The surface this binder covers is largely greasy: strands rich in valine, leucine and phenylalanine, with an exposed strand edge offering free backbone groups. A proline and a methionine extend the greasy area, and several arginines add positive charge around it. The target is a DUF2493 domain-containing protein from Sphingomonadales, and the sequence shown may be one domain of it. Every structure here, and every gain, loss or tie, is a computed estimate, not a measurement.

Target sequence: MTATGSTTYHRPPTPPVFISGSLSIRQLPACVMKQLGVIIDQELPVVIGDAPGADAAVQQFLADCGVRHVTVFCGDTIPRHNIGAWPVRQILADAAPGTRAFHSAKDREMTRLAGAGIVVWDGVSQGSRANIRRLCERGRHVLVYLRPMDRFVTVAPIRSGWRF

The binder is a designed miniprotein of 78 residues, and the first parent is this one.

Starting binder: MKPTIRTIEEGGKRYLVLDVPADATAEEFEEAAAELKRRGPSDPSEPNFETADPEKNPGAVPLEILPDGTVRLKFRLD

Here is the predicted structure of the unmutated complex.
């Protein structure tokens, strides 16, 4: 029996969009919903946390649209919010529950996986600030809805050759 | 500390630059942002991932987070 060698081109999986935002934003502005519509139309996978506020509002929007390719990340065994009943990944933290280090562990993992980010930011929350920095440090494109400007702004240098 | 707005010139173009210290309140940020919007162009284009490049989308508003936590926005005037 002769083994046949074959070389097949294998396209890498599309990296997800990490969507996050401030606890203080509980209703999505129209421009955010429009941008999420672009994500949905392009069938891009989404990773998102389980927090109240922007996370829950985005989850509700995606669930209402019937989006399936979403993964919810949480620190506890049960996510605080999983509105679309999506697959869950628990990220274990070597830190006491309720600490900044405990909550940031899942954010670091989602940032590691992401090819791009959307951050819905009130301009002051530290979790969103940290996520913008993490994405920028990894050279990812980040679109930031900035509530004081009521619009999206852009972050990080644009790299030639990156396509979403 | 309080947000500041100043005009700069780079590459032959004028910009409004807003710096918001990390310890600014949301209200202070909102007040400074309202001033920035009053002085800037009225209908800047919205960015998306395909047009996030400021060189390809002059309506993009770059945000930078400085090492000390200051948020910097540059709003192109011309």
């Amino acid at each position: 029996m002769t083994a046949t060698g074959s070389t097949t081109y294998h396209r890498p999986p599309t990296p997800p969009v990490f969507i996050s935002g401030s606890l203080s934003i509980r209703q999505l502005p129209a421009c955010v919903m429009k941008q999420l519509g672009v994500i949905i139309d392009q069938e891009l996978p989404v990773v998102i946390g389980d927090a109240p506020g922007a996370d829950a509002a985005v989850q509700q929007f995606l669930a209402d649209c019937g989006v399936r390719h979403v993964t919810v990340f949480c620190g506890d065994t049960i996510p605080r919010h999983n509105i679309g009943a999506w697959p869950v990944r628990q990220i274990l933290a070597d830190a006491a529950p309720g600490t900044r280090a405990f909550h940031s562990a899942k954010d670091r993992e989602m940032t590691r996986l992401a090819g791009a980010g959307i951050v819905v930011w009130d301009g002051v929350s530290q979790g969103s600030r940290a996520n913008i920095r993490r994405l920028c440090e990894r050279g990812r494109h980040v679109l930031v809805y900035l509530r004081p400007m009521d619009r999206f702004v852009t972050v990080a240098p644009i790299r030639s050759g990156w396509r979403f | 500390m309080k947000p500041t707005i100043r005009t700069i010139e780079e590459g032959g173009k004028r910009y409004l630059v807003l710096d918001v210290p990390a310890d600014a309140t949301a209200e202070e940020f909102e007040e400074a942002a309202a001033e920035l919007k009053r002085r800037g162009p009225s209908d800047p284009s919205e960015p998306n991932f395909e047009t996030a490049d400021p060189e390809k989308n002059p309506g993009a508003v770059p945000l930078e987070i400085l090492p000390d936590g200051t948020v910097r926005l540059k709003f192109r005037l011309d």

In the starting model, the binder's helix 1 lays Phe29 against target Gly123, Leu146 and Pro148, with Ala33 beside Pro148 and Met149. A loop carries binder Pro44, Glu46, Pro47 and Phe49 across the target strands. Binder Val61 and Leu63 pair backbone to backbone with target Thr154, while strand 4 reaches target Trp121, Arg129 and Met149.

Q: Leu63 sits in the binder's strand 3. Is the L63Y mutant predicted to be the better binder here?

A: No, it is predicted to be far worse. In the parent, Leu63 rests on target Val153 and Val155 and shares a backbone hydrogen bond with target Thr154. Tyr63 still touches all three and adds Val144, but the backbone bond is gone. A likely reason is size: the bulkier ring may not fit while the strands stay paired. The parent is unchanged.

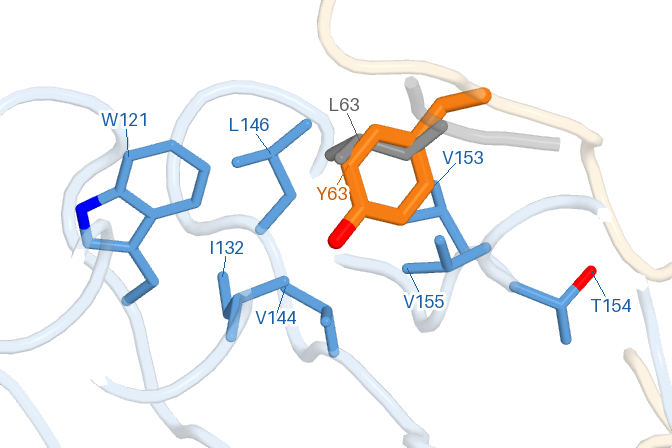
Close-up of L63Y, with the old side chain gray, the new one orange and target residues blue, including Val153, Thr154 and Val155. Here and below, any dashes link polar atoms that lie close in one sampled model; the discussion ignores those that don't recur across predictions.

Q: Lys13 lies in the binder's strand 2. Would you be so kind as to tell me whether the K13A mutant is predicted to bind the target more tightly or more loosely than the parent does?

A: More tightly than the parent, by prediction. Neither Lys13 nor Ala13 has a lasting contact with the target, so the side chain itself explains nothing. The model does show changes elsewhere: binder Pro44 gains a backbone hydrogen bond to target Arg151, Glu46 forms a salt bridge with the same arginine, and Pro54 meets target Thr154. How the substitution leads to these is unclear. K13A is carried forward, so the parent now has Ala13.

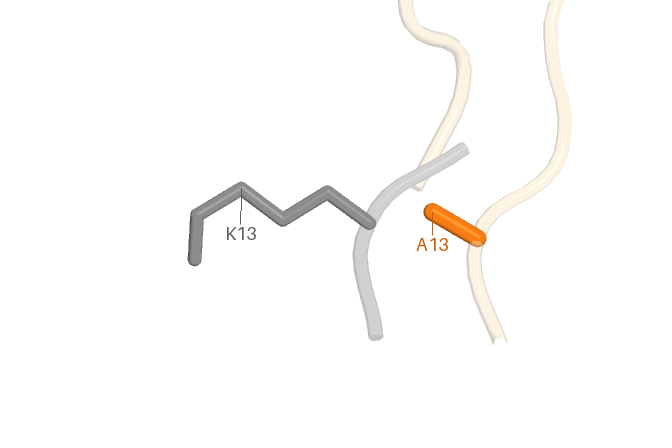
Close-up of K13A, where no target residue is close enough to be drawn.

Q: Glu30 is on the binder's helix 1. Would the E30V mutant be expected to bind the target better or worse than the parent?

A: Neither; the prediction is about the same. Glu30 and Val30 both lie against target Pro148, so the contact survives the loss of charge. Binder Phe49 also gains a backbone hydrogen bond to target Gln35 and touches Leu44, with no clear net benefit. The acid's charge probably matters little here. The parent stays.

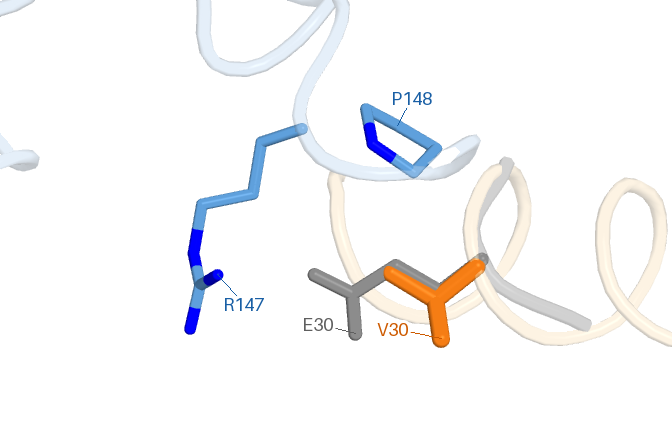
Close-up of E30V, with target residues Arg147 and Pro148.

Q: Phe29 is the neighboring helix residue. Determine whether the F29Q mutant is predicted to retain, exceed, or fall short of the binding of the parent.

A: It falls far short of it, by prediction. Phe29 covers target Gly123, Leu146 and Pro148; for Gln29 the model gives no reliable placement, so its new contacts cannot be read. The likely problem is polarity, since an amide replaces a greasy ring on a mostly nonpolar patch. The parent is kept.

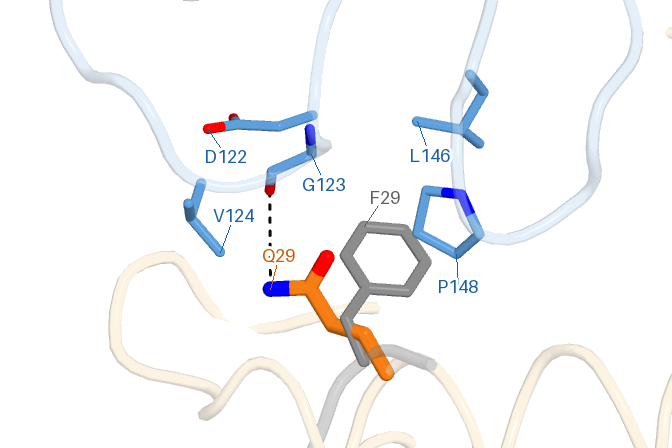
Close-up of F29Q, with target residues Gly123, Leu146 and Pro148 among those drawn.

Q: Pro47 sits in the binder's long loop. Can you tell me, please, whether predicted binding to the target gets worse or better with the P47N mutant?

A: Worse, most likely. Pro47 touches target Leu143, Phe152, Val153 and Thr154. Asn47 keeps Phe152 and gains hydrogen bonds to Arg151 and Thr154, but leaves Leu143 and Val153. Nearby, binder Glu46 swaps its salt bridge with target Arg151 for one with Lys34 and loses its hydrogen bond to the backbone of Phe152, while binder Pro44 loses its backbone hydrogen bond to Arg151. The new polar bonds apparently do not repay the lost greasy contact. The parent stands.

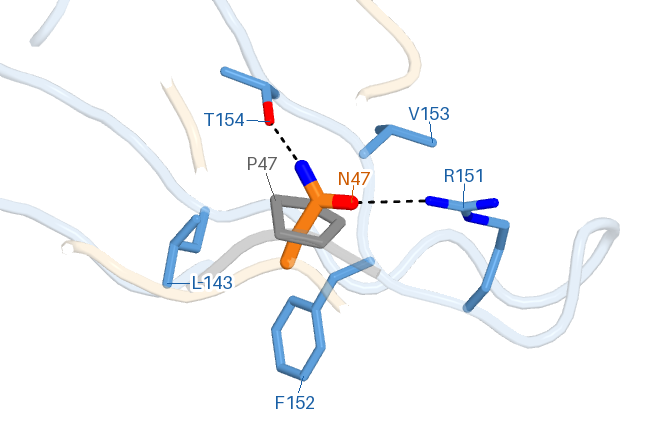
Close-up of P47N, with target residues Leu143, Arg151, Phe152, Val153 and Thr154.

Q: Phe75 is in strand 4, near the binder's C-terminus. Is the F75H mutant expected to bind the target worse?

A: No, about equally. Phe75 touches target Met149, and His75 has no lasting contact with the target at all. Since the prediction hardly moves, that one contact seems dispensable in this parent, which remains in place.

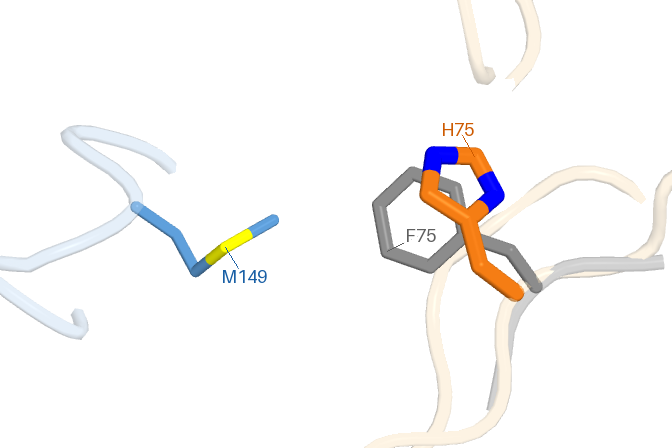
Close-up of F75H, with target residue Met149.

Q: Ala33 lies one helical turn beyond Phe29. Is the A33K mutant predicted to be the better binder here?

A: No, it is predicted to be far worse. Ala33 and Lys33 both touch target Pro148, so the local contact is not what changes. Other contacts go: binder Ala26 leaves target Val124, Lys37 leaves Met149, and Ile65 leaves Trp121. Small gains by binder Phe49 at Leu44 and Asp53 at His141 do not compensate. Lysine's positive charge is probably a poor match for this greasy spot. The parent is unchanged.

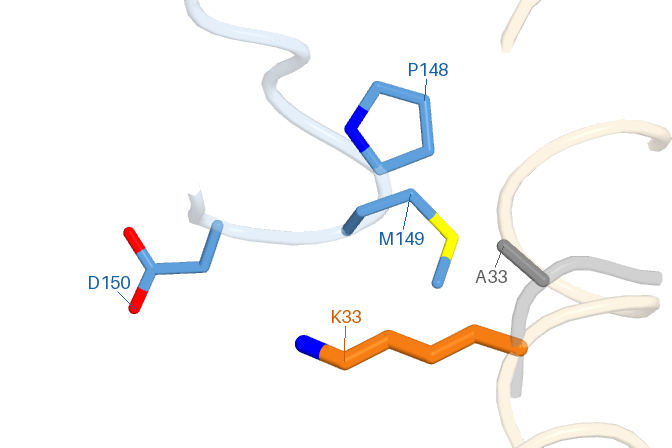
Close-up of A33K, with target residues Pro148, Met149 and Asp150.

Q: Back at the helix's aromatic position, would you be so kind as to tell me whether the F29Y mutant is predicted to bind the target more tightly or more loosely than the parent does?

A: More loosely, unfortunately, according to the model. Tyr29 keeps all three of Phe29's target contacts: Gly123, Leu146 and Pro148. The losses lie elsewhere, where binder Pro54 leaves target Val155, Leu63 leaves Leu146 and Ile65 leaves Trp121. Tyrosine differs from phenylalanine only by a hydroxyl, so that added polar group may be what the site tolerates poorly. The parent keeps Phe29.

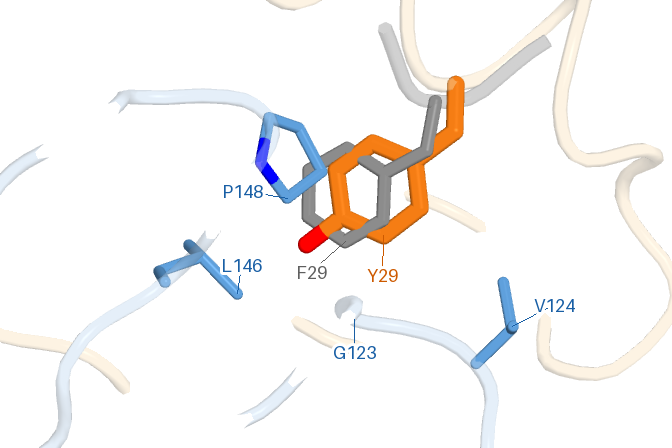
Close-up of F29Y, with target residues Gly123, Val124, Leu146 and Pro148.

Q: In the loop again, would the P47M mutant be expected to bind the target better or worse than the parent?

A: Worse than the parent, by prediction. Met47 is greasy, yet it holds only target Phe152 and gives up Leu143, Val153 and Thr154. Binder Pro44 loses both its contacts with target Arg151, and Glu46 loses its salt bridge there. Methionine is longer and more flexible than proline, which may be why it settles less well. The parent stays as it was.

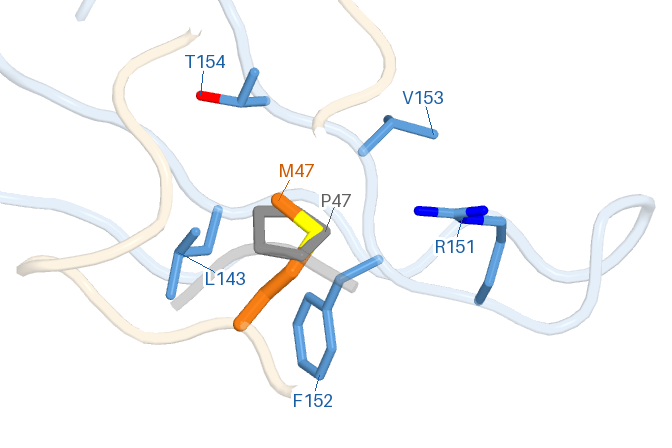
Close-up of P47M, with target residues Leu143, Arg151, Phe152, Val153 and Thr154.

Q: Glu64 follows Leu63 in strand 3. Determine whether the E64W mutant is predicted to retain, exceed, or fall short of the binding of the parent.

A: It retains it, as far as the model can tell. Glu64 has no lasting target contact, whereas Trp64 reaches target Ala156 and Trp162. Binder Phe49 and Glu50 also gain hydrogen bonds to target Gln35 and Gln42. Against that, binder Glu46 loses its salt bridge with target Arg151, and Phe49 leaves Leu143. Gains and losses seem to cancel, and the parent is kept.

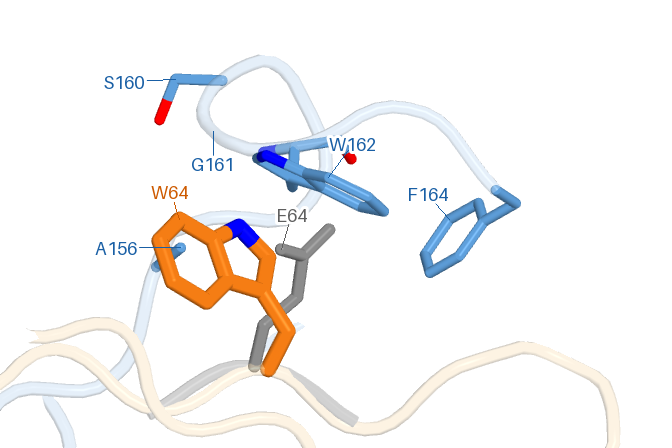
Close-up of E64W, with target residues Ala156 and Trp162 among those drawn.

Q: Pro44 begins the loop's run across the target. Can you tell me, please, whether predicted binding to the target gets worse or better with the P44E mutant?

A: Worse, most likely. Pro44 touches target Arg151 and gives it a backbone hydrogen bond; Glu44 has no lasting contact. An acid near an arginine sounds promising, but no salt bridge forms in the model. Binder Glu46 even loses its own with Arg151, and Pro54 leaves target Thr154 and Val155. Opposite charge alone is evidently no guarantee of a contact. The parent remains.

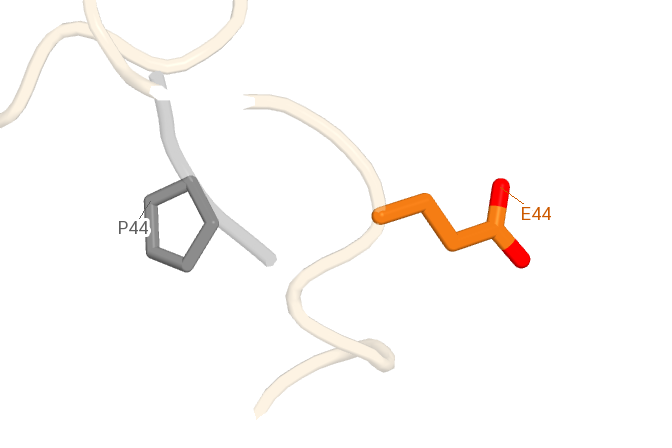
Close-up of P44E, the old binder laid onto the new pose, with no target residue close enough to be drawn.

Q: One more substitution at the helix's phenylalanine: is the F29I mutant expected to bind the target worse?

A: Yes, far worse. Ile29 keeps target Pro148 but loses Gly123 and Leu146. Binder Ala26 and Glu30 also lose their contacts with target Val124 and Pro148, and Pro44 loses its backbone hydrogen bond to Arg151. Isoleucine is greasy but lacks the broad, flat ring, which is probably what the site misses. The parent is unchanged.

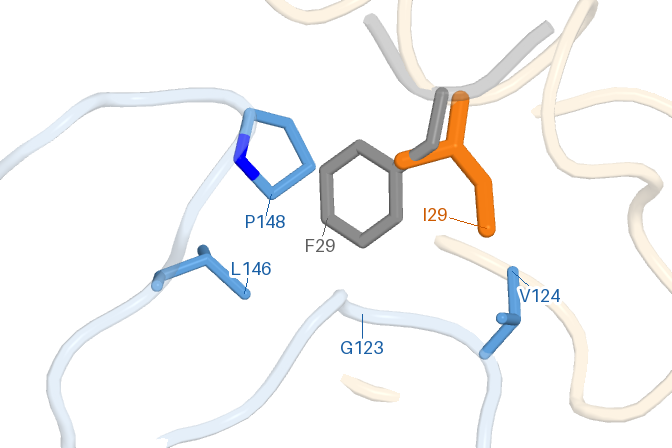
Close-up of F29I, with target residues Gly123, Val124, Leu146 and Pro148.

Q: At the strand position next to Leu63, is the E64P mutant predicted to be the better binder here?

A: No, it is predicted to be far worse. Neither Glu64 nor Pro64 has a lasting target contact. Binder Glu46 loses its salt bridge with target Arg151 and Phe49 leaves Leu143, but E64W shows the same two losses and holds level, so they are not a sufficient explanation. Proline is rigid and has no backbone N-H, so it may disturb the strand itself. The parent stays.

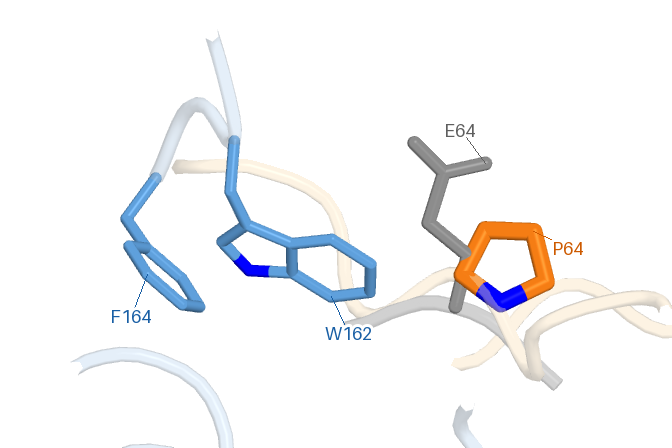
Close-up of E64P, with target residues Trp162 and Phe164.

Q: Gly69 opens strand 4. Would you be so kind as to tell me whether the G69D mutant is predicted to bind the target more tightly or more loosely than the parent does?

A: Neither; it is predicted to bind about as well. Gly69 gives a backbone hydrogen bond to target Arg129. Asp69 loses that bond but lies against Arg129 and forms a salt bridge with Arg133. Meanwhile binder Glu46 loses its salt bridge with Arg151, and Phe49 leaves Leu143. The new charge pairing may offset the losses. The parent is kept.

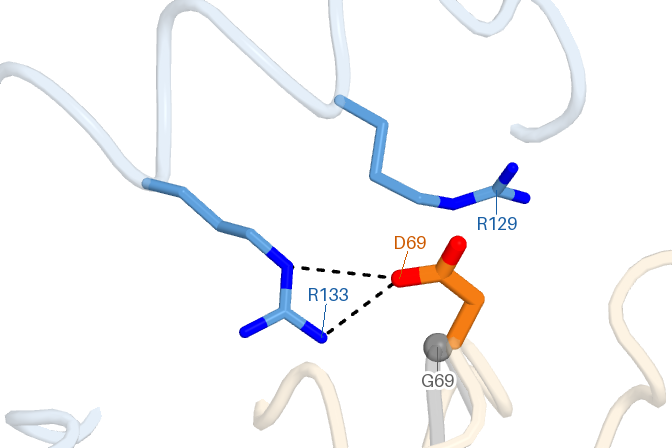
Close-up of G69D, with target residues Arg129 and Arg133.

Q: Returning to the helix position after Phe29's turn, would the A33Y mutant be expected to bind the target better or worse than the parent?

A: Better than the parent, by prediction. Tyr33 trades Ala33's contact with target Pro148 for one with Met149, where binder Leu36 and Lys37 let go. Binder Phe49 leaves target Leu143 but gains Leu44 and a backbone hydrogen bond to Gln35, and Glu50 hydrogen-bonds to Gln42. An uncharged aromatic ring probably suits the greasy methionine better than lysine's charge does. A33Y joins K13A in the new parent.

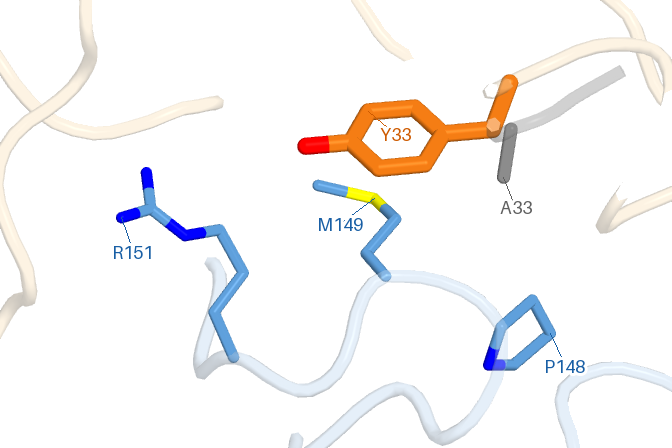
Close-up of A33Y, with target residues Pro148, Met149 and Arg151.

The best design overall is therefore the start plus K13A and A33Y, predicted to bind better than the start did.

Final binder: MKPTIRTIEEGGARYLVLDVPADATAEEFEEAYAELKRRGPSDPSEPNFETADPEKNPGAVPLEILPDGTVRLKFRLD

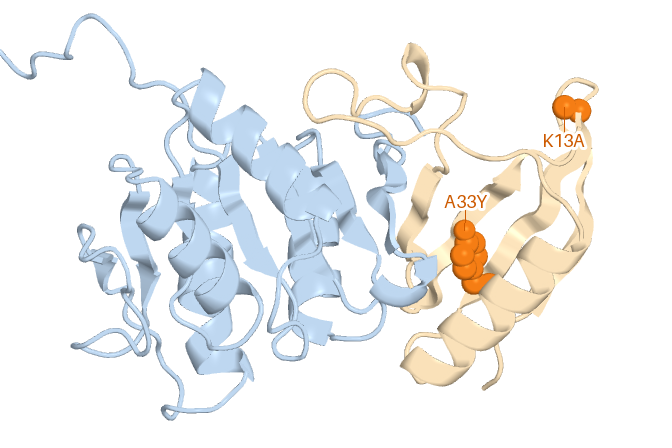
The whole final complex, with the target pale blue, the binder pale orange, and the side chains that differ from the start, at K13A and A33Y, as orange spheres.

What does this target want from a binder? The predictions favor a helix that presents phenylalanine at 29 to target Gly123, Leu146 and Pro148: glutamine, isoleucine and even tyrosine all score as losses there. At 33 they favor an uncharged aromatic near target Met149 and disfavor lysine. In the loop, they favor proline at 44 and 47, beside target Arg151 and the strand residues from Leu143 to Thr154; asparagine, methionine and glutamate do worse where tried. Binder Glu46 often pairs with Arg151, but it was never substituted, so its own worth is untested. In strand 3, they favor leucine at 63, with its backbone pairing to Thr154, and warn against proline at 64, though tryptophan is tolerated. Positions 30, 69 and 75 look forgiving of the single substitutions tried. Removing the lysine at 13 is also favored, for reasons the contacts do not reveal. Above all, the predictions advise against putting polar or charged groups on the greasy helix-facing patch, and against counting new contacts as proof of better binding.